Q: The target here is a methyl-accepting chemotaxis protein from Gracilibacillus, and the binder is a 91-residue minibinder. What kind of protein is the target?

Target sequence: MEKQYEIMQQALVLAETLQEGILHIQTELNQSNFSNTMYLFEDVVHAFSSIESANKQLNESVISEELFEQTDKVKKAIELVVNQYELGNKGKVQEILQFNLLPAIKRWRTTMEQSFHPFILN

Starting binder sequence: MERLREVILRYLREEYGLDDEEAEEIFEDFEEILAEEGISGEDEELIEKIIEFFENGDVDDDYVYFLAWQLLIRLKLIVEKRRERRRQRRR

In silico complex, binder last:
């Protein structure tokens, strides 16, 4: 029980760190550092996937349909970014980060915080 | 903690090609993160699990796995922000 709550809290902290990673990538892209940003983005994606996997194992009373929907939106935005990285399209990566991925991450984090809040306050 | 320091310094040198001085400067910044997270040498089991993650990319402990990913990304952010500042100074 206590370990499950600590894992939830760490997942929230990691999700915040992911967002910071994306914000840094935006800054680097403004400075013509396109190729170097992909390494950090891959780590962000791996960390996001670990949270997604762990959340799928949680009890259905903790995980809502809304959280699954917001997680899926983040995943789809990631796929759009990956496609544009593969094409070498810096401007599209910047656009998708600003208008799709970052807003999706913020909504996902908010939804996850709301879902976990009743259990973490113990 | 000395073992974790050695592992992190090796990671920085191998993954980023940093020299010893650069790696030490970055580790000093990273120590503040370790302190913020309450990670001390007294919890030897925690330290060993964090080391396992940095050496193998995985660890059999869900809590440590999330913590270590957070630490890794924050470490990389330190490296990237310092490189950005140096590039800006050269311009």
């Amino acid at each position: 029980m206590e370990k499950q709550y600590e894992i939830m809290q760490q997942a929230l902290v990691l999700a915040e760190t992911l967002q910071e990673g994306i914000l840094h990538i935006q800054t680097e892209l403004n400075q013509s550092n396109f190729s170097n940003t992909m390494y950090l983005f891959e780590d962000v994606v791996h960390a996001f996937s670990s949270i997604e996997s762990a959340n799928k194992q949680l009890n259905e009373s903790v995980i809502s349909e809304e959280l699954f929907e917001q997680t899926d939106k983040v995943k789809k935005a990631i796929e759009l970014v990956v496609n544009q990285y593969e094409l070498g399209n810096k401007g599209k990566v910047q656009e998708i980060l600003q208008f799709n991925l970052l807003p999706a991450i913020k909504r996902w984090r908010t939804t996850m915080e709301q879902s976990f809040h009743p259990f973490i306050l113990n | 903690m000395e073992r974790l320091r050695e592992v992190i310094l090796r990671y920085l040198r191998e993954e980023y090609g940093l020299d010893d001085e650069e790696a030490e400067e970055i580790f000093e910044d990273f120590e503040e993160i370790l302190a913020e997270e309450g990670i001390s040498g007294e919890d030897e089991e925690l330290i060993e699990k964090i080391i396992e993650f940095f050496e193998n990319g995985d660890v059999d402990d869900d809590y440590v796995y999330f913590l270590a990913w957070q630490l890794l990304i924050r470490l990389k952010l330190i490296v990237e922000k310092r490189r950005e500042r140096r590039r800006q100074r050269r311009r």

A: It belongs to a family of bacterial sensors that pass chemical signals to the machinery that steers swimming. The sequence shown may be only one domain of it.

Q: What does the binding site look like?

A: It is almost entirely helical. A greasy strip, including target Ile7, Ala11, Leu14, Ala47, Ile51 and Ala54, is bordered by polar and charged residues such as Glu6, Gln10, Thr17, Glu20, His24, Glu28 and Asp43. The binder meets it with its fourth helix, roughly residues 62 to 87. Both the structures and the binding outcomes discussed here are computed from models, not measured at the bench.

Q: Take E37A with R91L. Binder Glu37, on helix 2, has no steady target contact, and Arg91, in the end loop, only grazes target Gln31. Label the mutant as gain, loss or neutral for predicted binding.

A: Neutral. Neither Ala37 nor Leu91 makes a steady contact, so little at the interface changes. The starting design remains the reference.

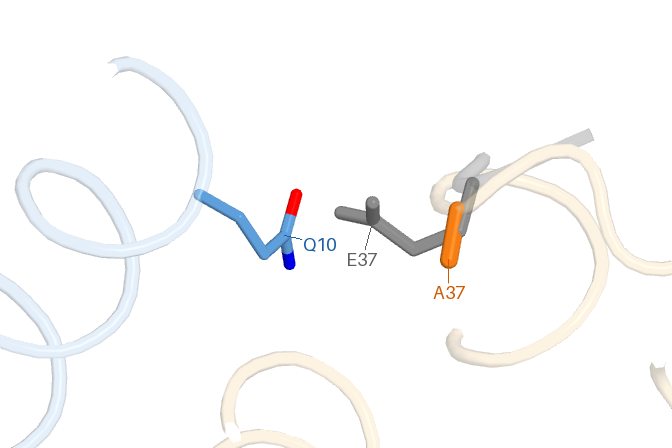
The E37A mutation, with the old side chain in gray, the new one in orange and target Gln10 in blue. Dashes in these pictures mark polar contacts in a single prediction; a bond that most other predictions lack is treated as absent in the text.

Q: Next, L77W with E84R. Leu77 packs against target Glu20 and His24; Glu84 hydrogen-bonds to Gln31 but sits near the like-charged Glu28. Does the pair affect how the binder is predicted to bind?

A: It seems to: predicted binding weakens greatly. The model no longer settles on a clear arrangement, so there are no new contacts to read. Trp77 may be too bulky for Leu77's place, but Arg84 changes too, and the two can't be separated. The reference stands.

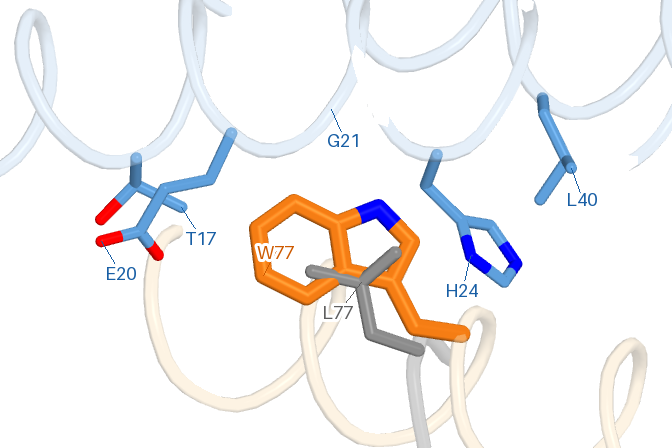
The L77W mutation near target Thr17, Glu20, Gly21, His24 and Leu40.

Q: Is F66W with K76M a neutral change as far as predicted binding goes? Phe66 fills the greasy strip, touching Ile7, Gln10, Ala11, Leu14, Ser50, Ile51 and Ala54, while Lys76 forms a salt bridge with target Asp43.

A: No, it's detrimental, and by a large margin. Again the predicted complex is too uncertain to give contacts. The larger Trp66 may crowd the strip, and Met76 can't pair with Asp43's charge; either could contribute. The reference is unchanged.

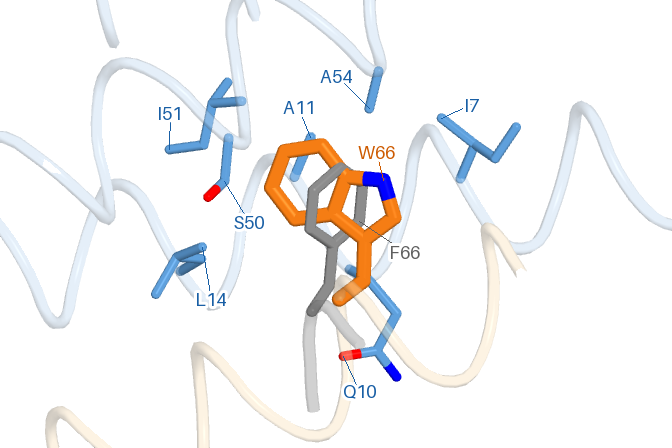
The F66W mutation beside target Ile7, Gln10, Ala11, Leu14, Ser50, Ile51 and Ala54.

Q: F66E puts a charge at that same greasy position, and E80L removes one that packs on target His24 near Glu28. Gain, loss or neutral, by prediction?

A: Neutral, but with a caveat: the binder is modelled in a different pose. Glu66 now pairs with target Lys75 and lies near Lys56 and the like-charged Glu52, while Leu80 packs on Tyr85 and Glu86. The result therefore doesn't show that the original site accepts Glu66. The mutant isn't carried forward.

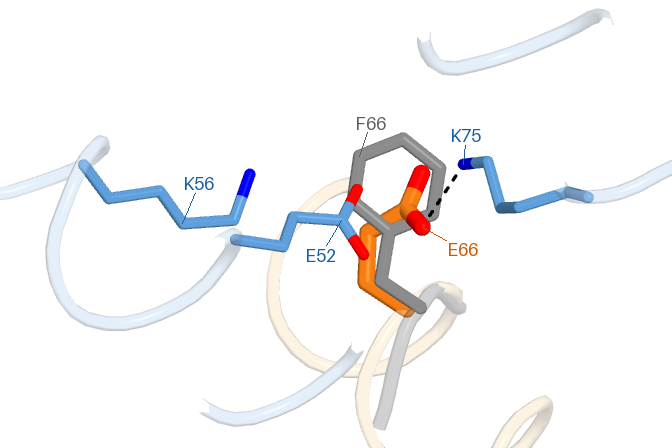
The F66E mutation near target Glu52, Lys56 and Lys75, with the old binder laid onto the new pose.

Q: D62F and L67S come together. Asp62 packs on target Ile7, and Leu67 on Gln10. Does this affect predicted binding?

A: It seems to: predicted binding weakens. Phe62 reaches Ala54 and Gln57 instead of Ile7, Ser67 hydrogen-bonds to Gln10, and neighbouring Phe66 loses Ile7. The bulky new ring may disturb Phe66's packing. The reference keeps Asp62 and Leu67.

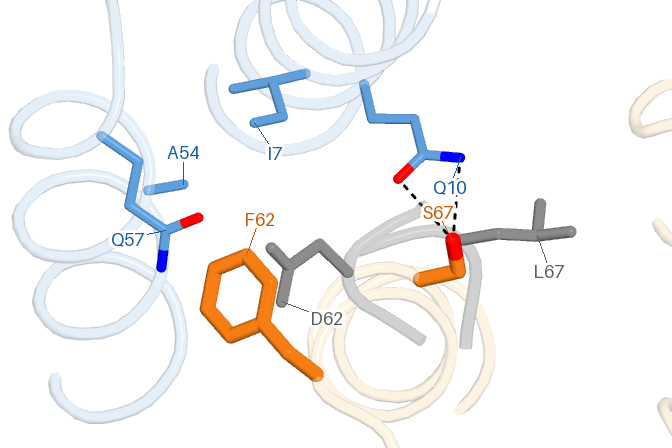
The D62F and L67S mutations near target Ile7, Gln10, Ala54 and Gln57.

Q: Is Q70M with L77A neutral for predicted binding? Gln70 hydrogen-bonds to target Gln10 and packs on Val13 and Thr17; Leu77 covers Glu20 and His24.

A: No, it's detrimental, and strongly so. The model finds no dependable placement for the mutant. Met70 can't replace the polar link in kind, and Ala77 offers much less surface, so either loss may matter. The reference is kept.

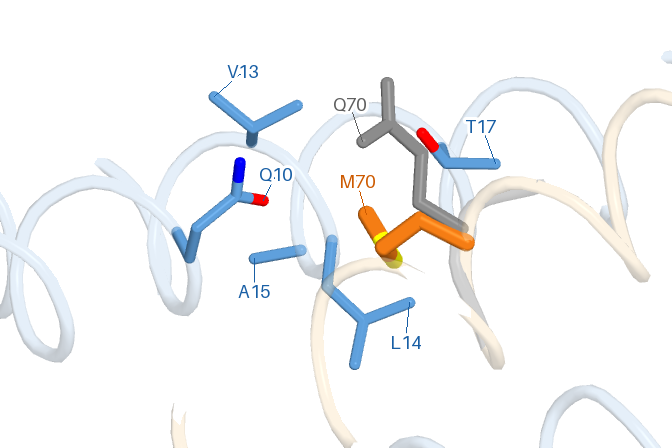
The Q70M mutation, laid onto the earlier pose, near target Gln10, Val13, Leu14, Ala15 and Thr17.

Q: Now Y63H with R74Y. Tyr63 packs on target Glu6, Ile7 and Gln10, and Arg74 on Thr17. How would you label the predicted effect?

A: Loss, and a large one. The predicted interface dissolves into uncertainty. His63 has a smaller ring than tyrosine and may cover less, but R74Y could be equally responsible. Tyr63 and Arg74 stay in the reference.

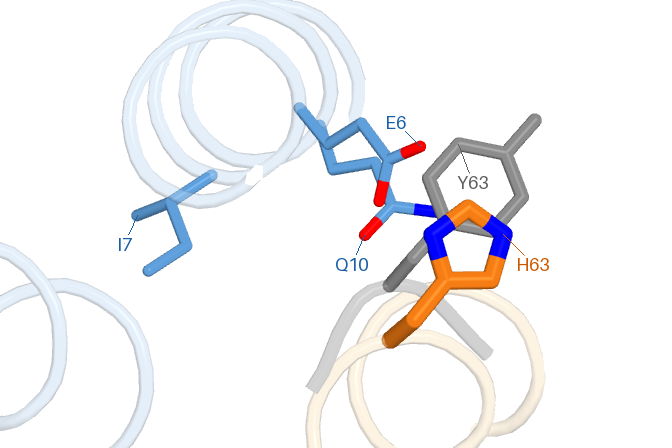
The Y63H mutation beside target Glu6, Ile7 and Gln10.

Q: Y63F is a subtler change, paired here with K81L. Lys81 only brushes target His24. Does predicted binding shift?

A: It seems to: it weakens. Phe63 keeps Glu6 and Gln10 but loses Ile7, Leu81 still only brushes His24, and Glu84 no longer packs on Gln31. Removing tyrosine's hydroxyl from a partly polar edge may cost something, though K81L can't be excluded. The reference stays as it was.

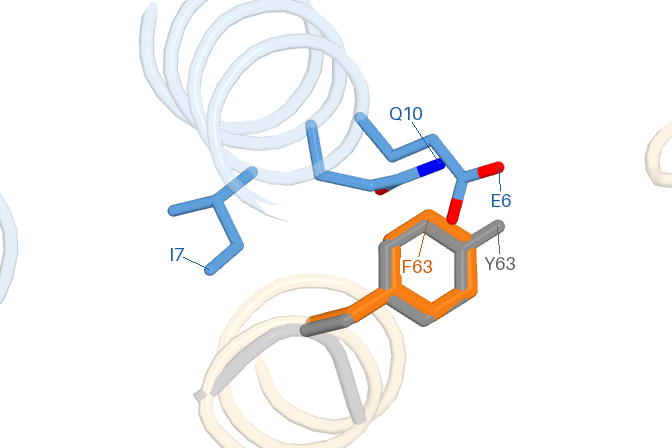
The Y63F mutation beside target Glu6, Ile7 and Gln10.

Q: Is E37R with L67F neutral in the predictions? Glu37 has no steady contact, and Leu67 packs on target Gln10.

A: No, it's detrimental, by a wide margin. Yet Phe67 still packs on Gln10, Arg37 grazes Val13, and Arg74 even gains a hydrogen bond to Thr17. Asp62 loses Ile7, but the contacts don't explain so large a drop. The mutant is set aside.

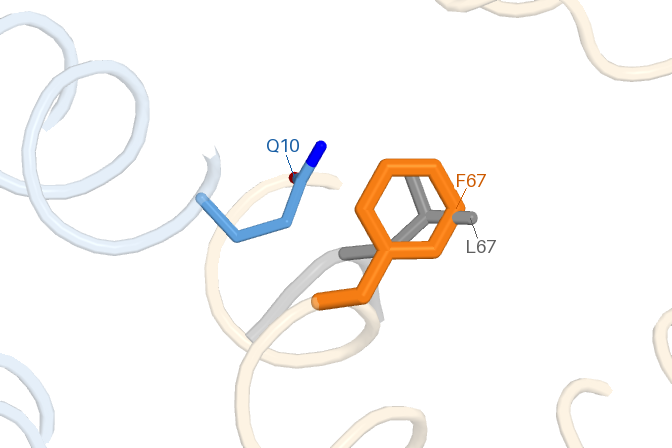
The L67F mutation beside target Gln10.

Q: Consider E37Q with W69M. Trp69 packs on target Leu14, Asp43, His46 and Ala47. Gain, loss or neutral, as predicted?

A: Gain, and a large one. Met69 keeps Leu14, Asp43 and Ala47 but not His46, and Gln37 lightly touches Gln10. A slimmer, flexible greasy side chain may suit this spot better than a broad ring, though the contact list doesn't prove it and E37Q may contribute. The new reference carries Gln37 and Met69.

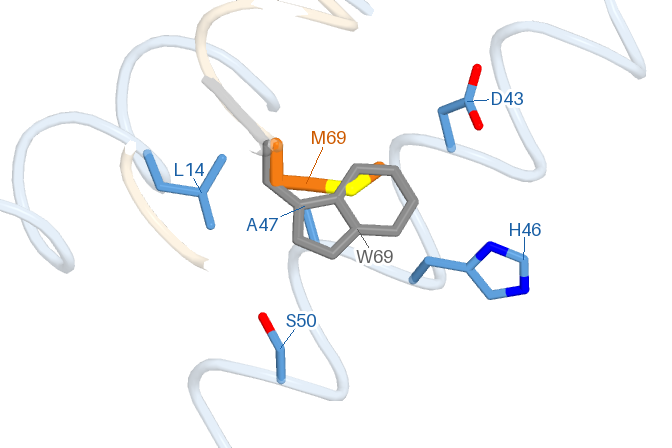
The W69M mutation near target Leu14, Asp43, His46, Ala47 and Ser50.

Q: On that reference, D43G changes a binder loop residue with no steady target contact, and Y63E replaces the tyrosine that packs on target Glu6 and Gln10. Does predicted binding respond?

A: It seems to: it weakens greatly. Glu63 packs on Lys3 and Glu6, while Asp62 loses Ile7 and Leu67 loses Gln10. Placing a negative charge beside Glu6 is a likely problem, even with Lys3 nearby, but D43G may also play a part. The reference holds.

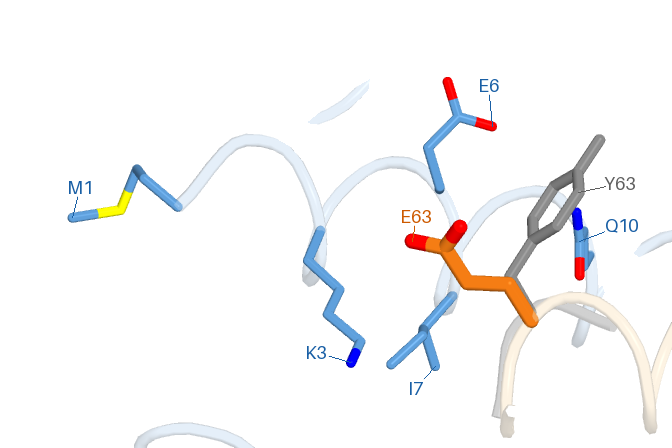
The Y63E mutation near target Met1, Lys3, Glu6, Ile7 and Gln10.

Q: Is Y63W with L77H any more neutral in prediction? Tyr63 touches Glu6 and Gln10; Leu77 touches Glu20 and His24.

A: No, it's detrimental, again severely. No clear binding arrangement emerges. His77 trades a greasy side chain for a polar one, and Trp63 is bulkier than tyrosine, but their effects can't be told apart. Neither is adopted.

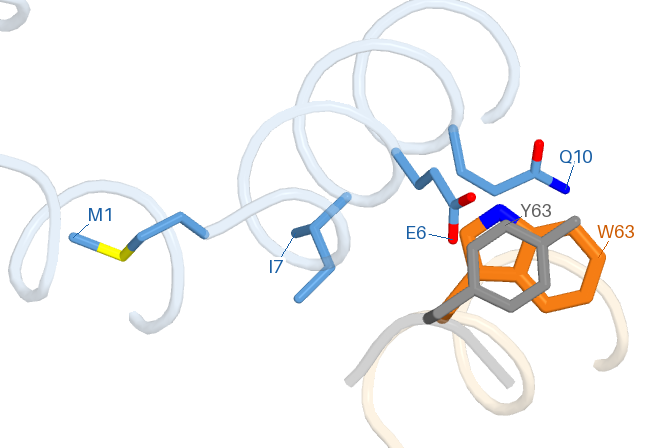
The Y63W mutation near target Met1, Glu6, Ile7 and Gln10.

Q: L67T and K76N both go polar and small. Leu67 packs on target Gln10, and Lys76 has its salt bridge to Asp43. What label does the predicted binding get?

A: Neutral. Thr67 hydrogen-bonds to Gln10, Asn76 hydrogen-bonds to Asp43, and Gln70 adds packing on Leu14. These new polar links may make up for what is lost. The reference retains Leu67 and Lys76.

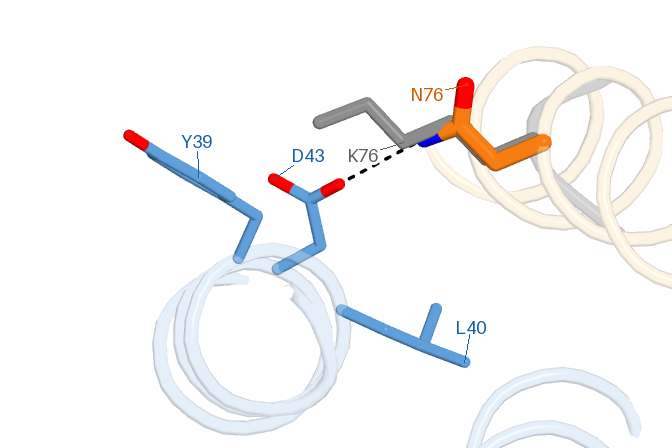
The K76N mutation near target Tyr39, Leu40 and Asp43.

Q: D62S and F66Y alter neighbouring contacts: Asp62 on target Ile7, and Phe66 across the greasy strip. Does predicted binding change?

A: It seems to: it weakens greatly. Ser62 barely reaches Ile7. Tyr66 keeps most of the packing and gains a hydrogen bond to the backbone of Ser50, but loses Ala54. The added hydroxyl may fit poorly in greasy surroundings, though D62S may share the blame. The reference doesn't change.

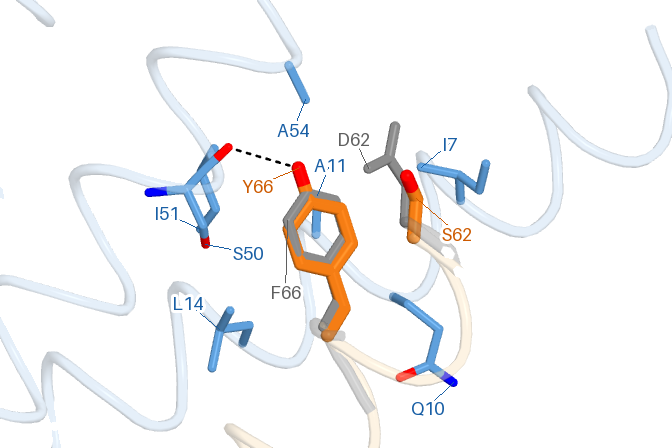
The F66Y and D62S mutations near target Ile7, Gln10, Ala11, Leu14, Ser50, Ile51 and Ala54.

Q: Is L77F with R87K neutral as predicted? Leu77 packs on Glu20 and His24, and Arg87 forms a salt bridge with target Glu28.

A: No, it's detrimental. Phe77 touches more, namely Thr17, Glu20, Gly21, His24 and Leu40, but Lys87 loses Glu28 and only grazes Asn36. Glu80 and Glu84 also lose packing on His24 and Gln31. The lost salt bridge may outweigh the extra ring contacts. Leu77 and Arg87 remain.

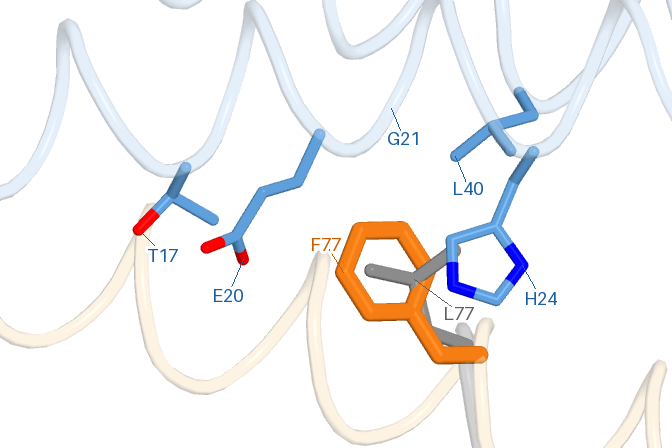
The L77F mutation near target Thr17, Glu20, Gly21, His24 and Leu40.

Q: K81Q changes a residue that brushes target His24; E84D shortens one that hydrogen-bonds to Gln31 near Glu28. Predicted gain, loss or neutral?

A: Neutral. Gln81 has no steady contact, and Asp84 loses Gln31 while staying near the like-charged Glu28. Met69 also drops Asp43. This edge of the interface seems to contribute modestly. The reference is retained.

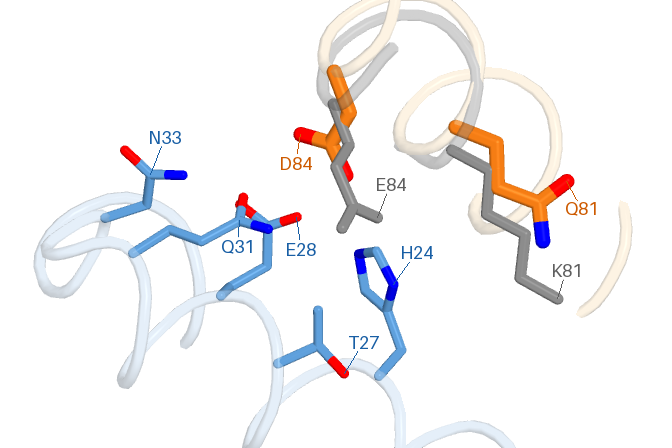
The E84D and K81Q mutations near target His24, Thr27, Glu28, Gln31 and Asn33.

Q: Y65H and E80S: Tyr65 packs on target Ser50, and Glu80 on His24 near Glu28. Do they affect predicted binding?

A: They don't appear to. His65 only skims Ser50, while Ser80 hydrogen-bonds to His24 and Glu28. Met69 loses Asp43 and Leu77 loses Glu20. The new polar links may offset those losses. The reference is the same.

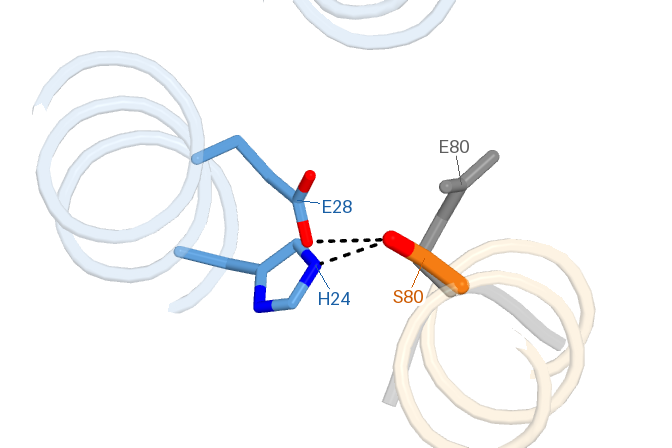
The E80S mutation beside target His24 and Glu28.

Q: Is D62T with F66L neutral for predicted binding? Asp62 packs on Ile7, and Phe66 spans the greasy strip.

A: No, it's beneficial. Thr62 keeps Ile7, adds Ala54 and Gln57, and hydrogen-bonds to Gln57. Leu66 gives up Ile7 but keeps the rest of the strip, and Leu77 gains Gly21. A small side chain that is both greasy and polar may suit position 62, with Leu66 a compact greasy fit; their shares can't be separated. Both join the reference.

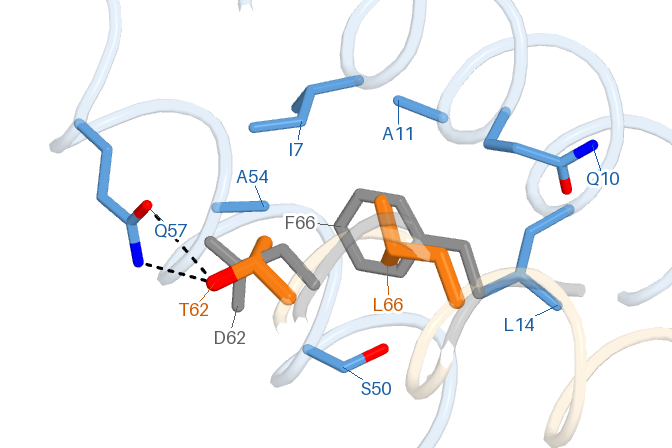
The F66L and D62T mutations near target Ile7, Gln10, Ala11, Leu14, Ser50, Ala54 and Gln57.

Q: Which design is the overall best?

A: This one, with E37Q, D62T, F66L and W69M. Its predicted binding is far better than the starting design's, and its modelled interface is confident.

Final binder sequence: MERLREVILRYLREEYGLDDEEAEEIFEDFEEILAEQGISGEDEELIEKIIEFFENGDVDDTYVYLLAMQLLIRLKLIVEKRRERRRQRRR

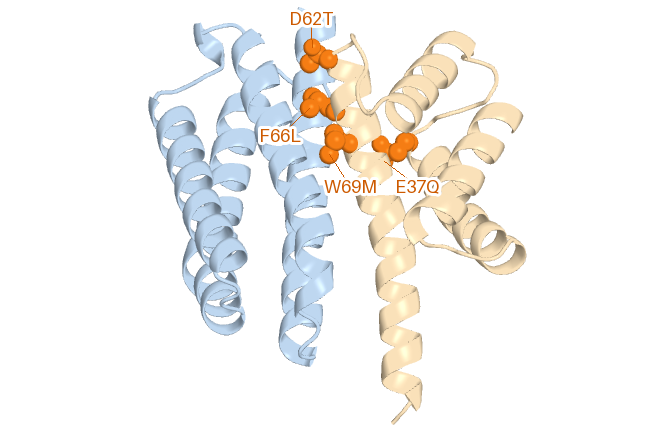
The whole final complex, with the target in pale blue, the binder in pale orange and the side chains that differ from the start as orange spheres.

Q: So what does this target want from a binder?

A: The predictions favor one helix with a greasy centre and polar or charged flanks. At the centre, Leu66 and Met69 cover target Leu14 and Ala47 and their neighbours. Trp66 and Tyr66 appear in much weaker mutants, and Glu66 holds level only in another pose. Leu77 is best kept: Trp, Ala, His and Phe all come with losses, though always alongside a second mutation.

Q: And around that centre?

A: Tyr63 is favored beside Glu6 and Gln10, since His, Phe, Glu and Trp all accompany losses, again never alone. Position 62 favors Thr over Asp, while Phe and Ser appear in weaker mutants. Gln70 is worth keeping near Val13 and Thr17, though its one replacement was paired with L77A. Lys76 suits Asp43's negative charge, and Asn seems tolerable; Arg87 suits Glu28. Positions 67, 80 and 84 look more forgiving of small polar or acidic side chains, though Ser67 appears in one weaker mutant.

Q: What should be avoided?

A: Oversized rings in the greasy strip, negative charge beside Glu6, and giving up the positive charge that faces Glu28. Because every mutant here combines two mutations, these are leanings from predictions, and whether any of these designs really binds is unknown.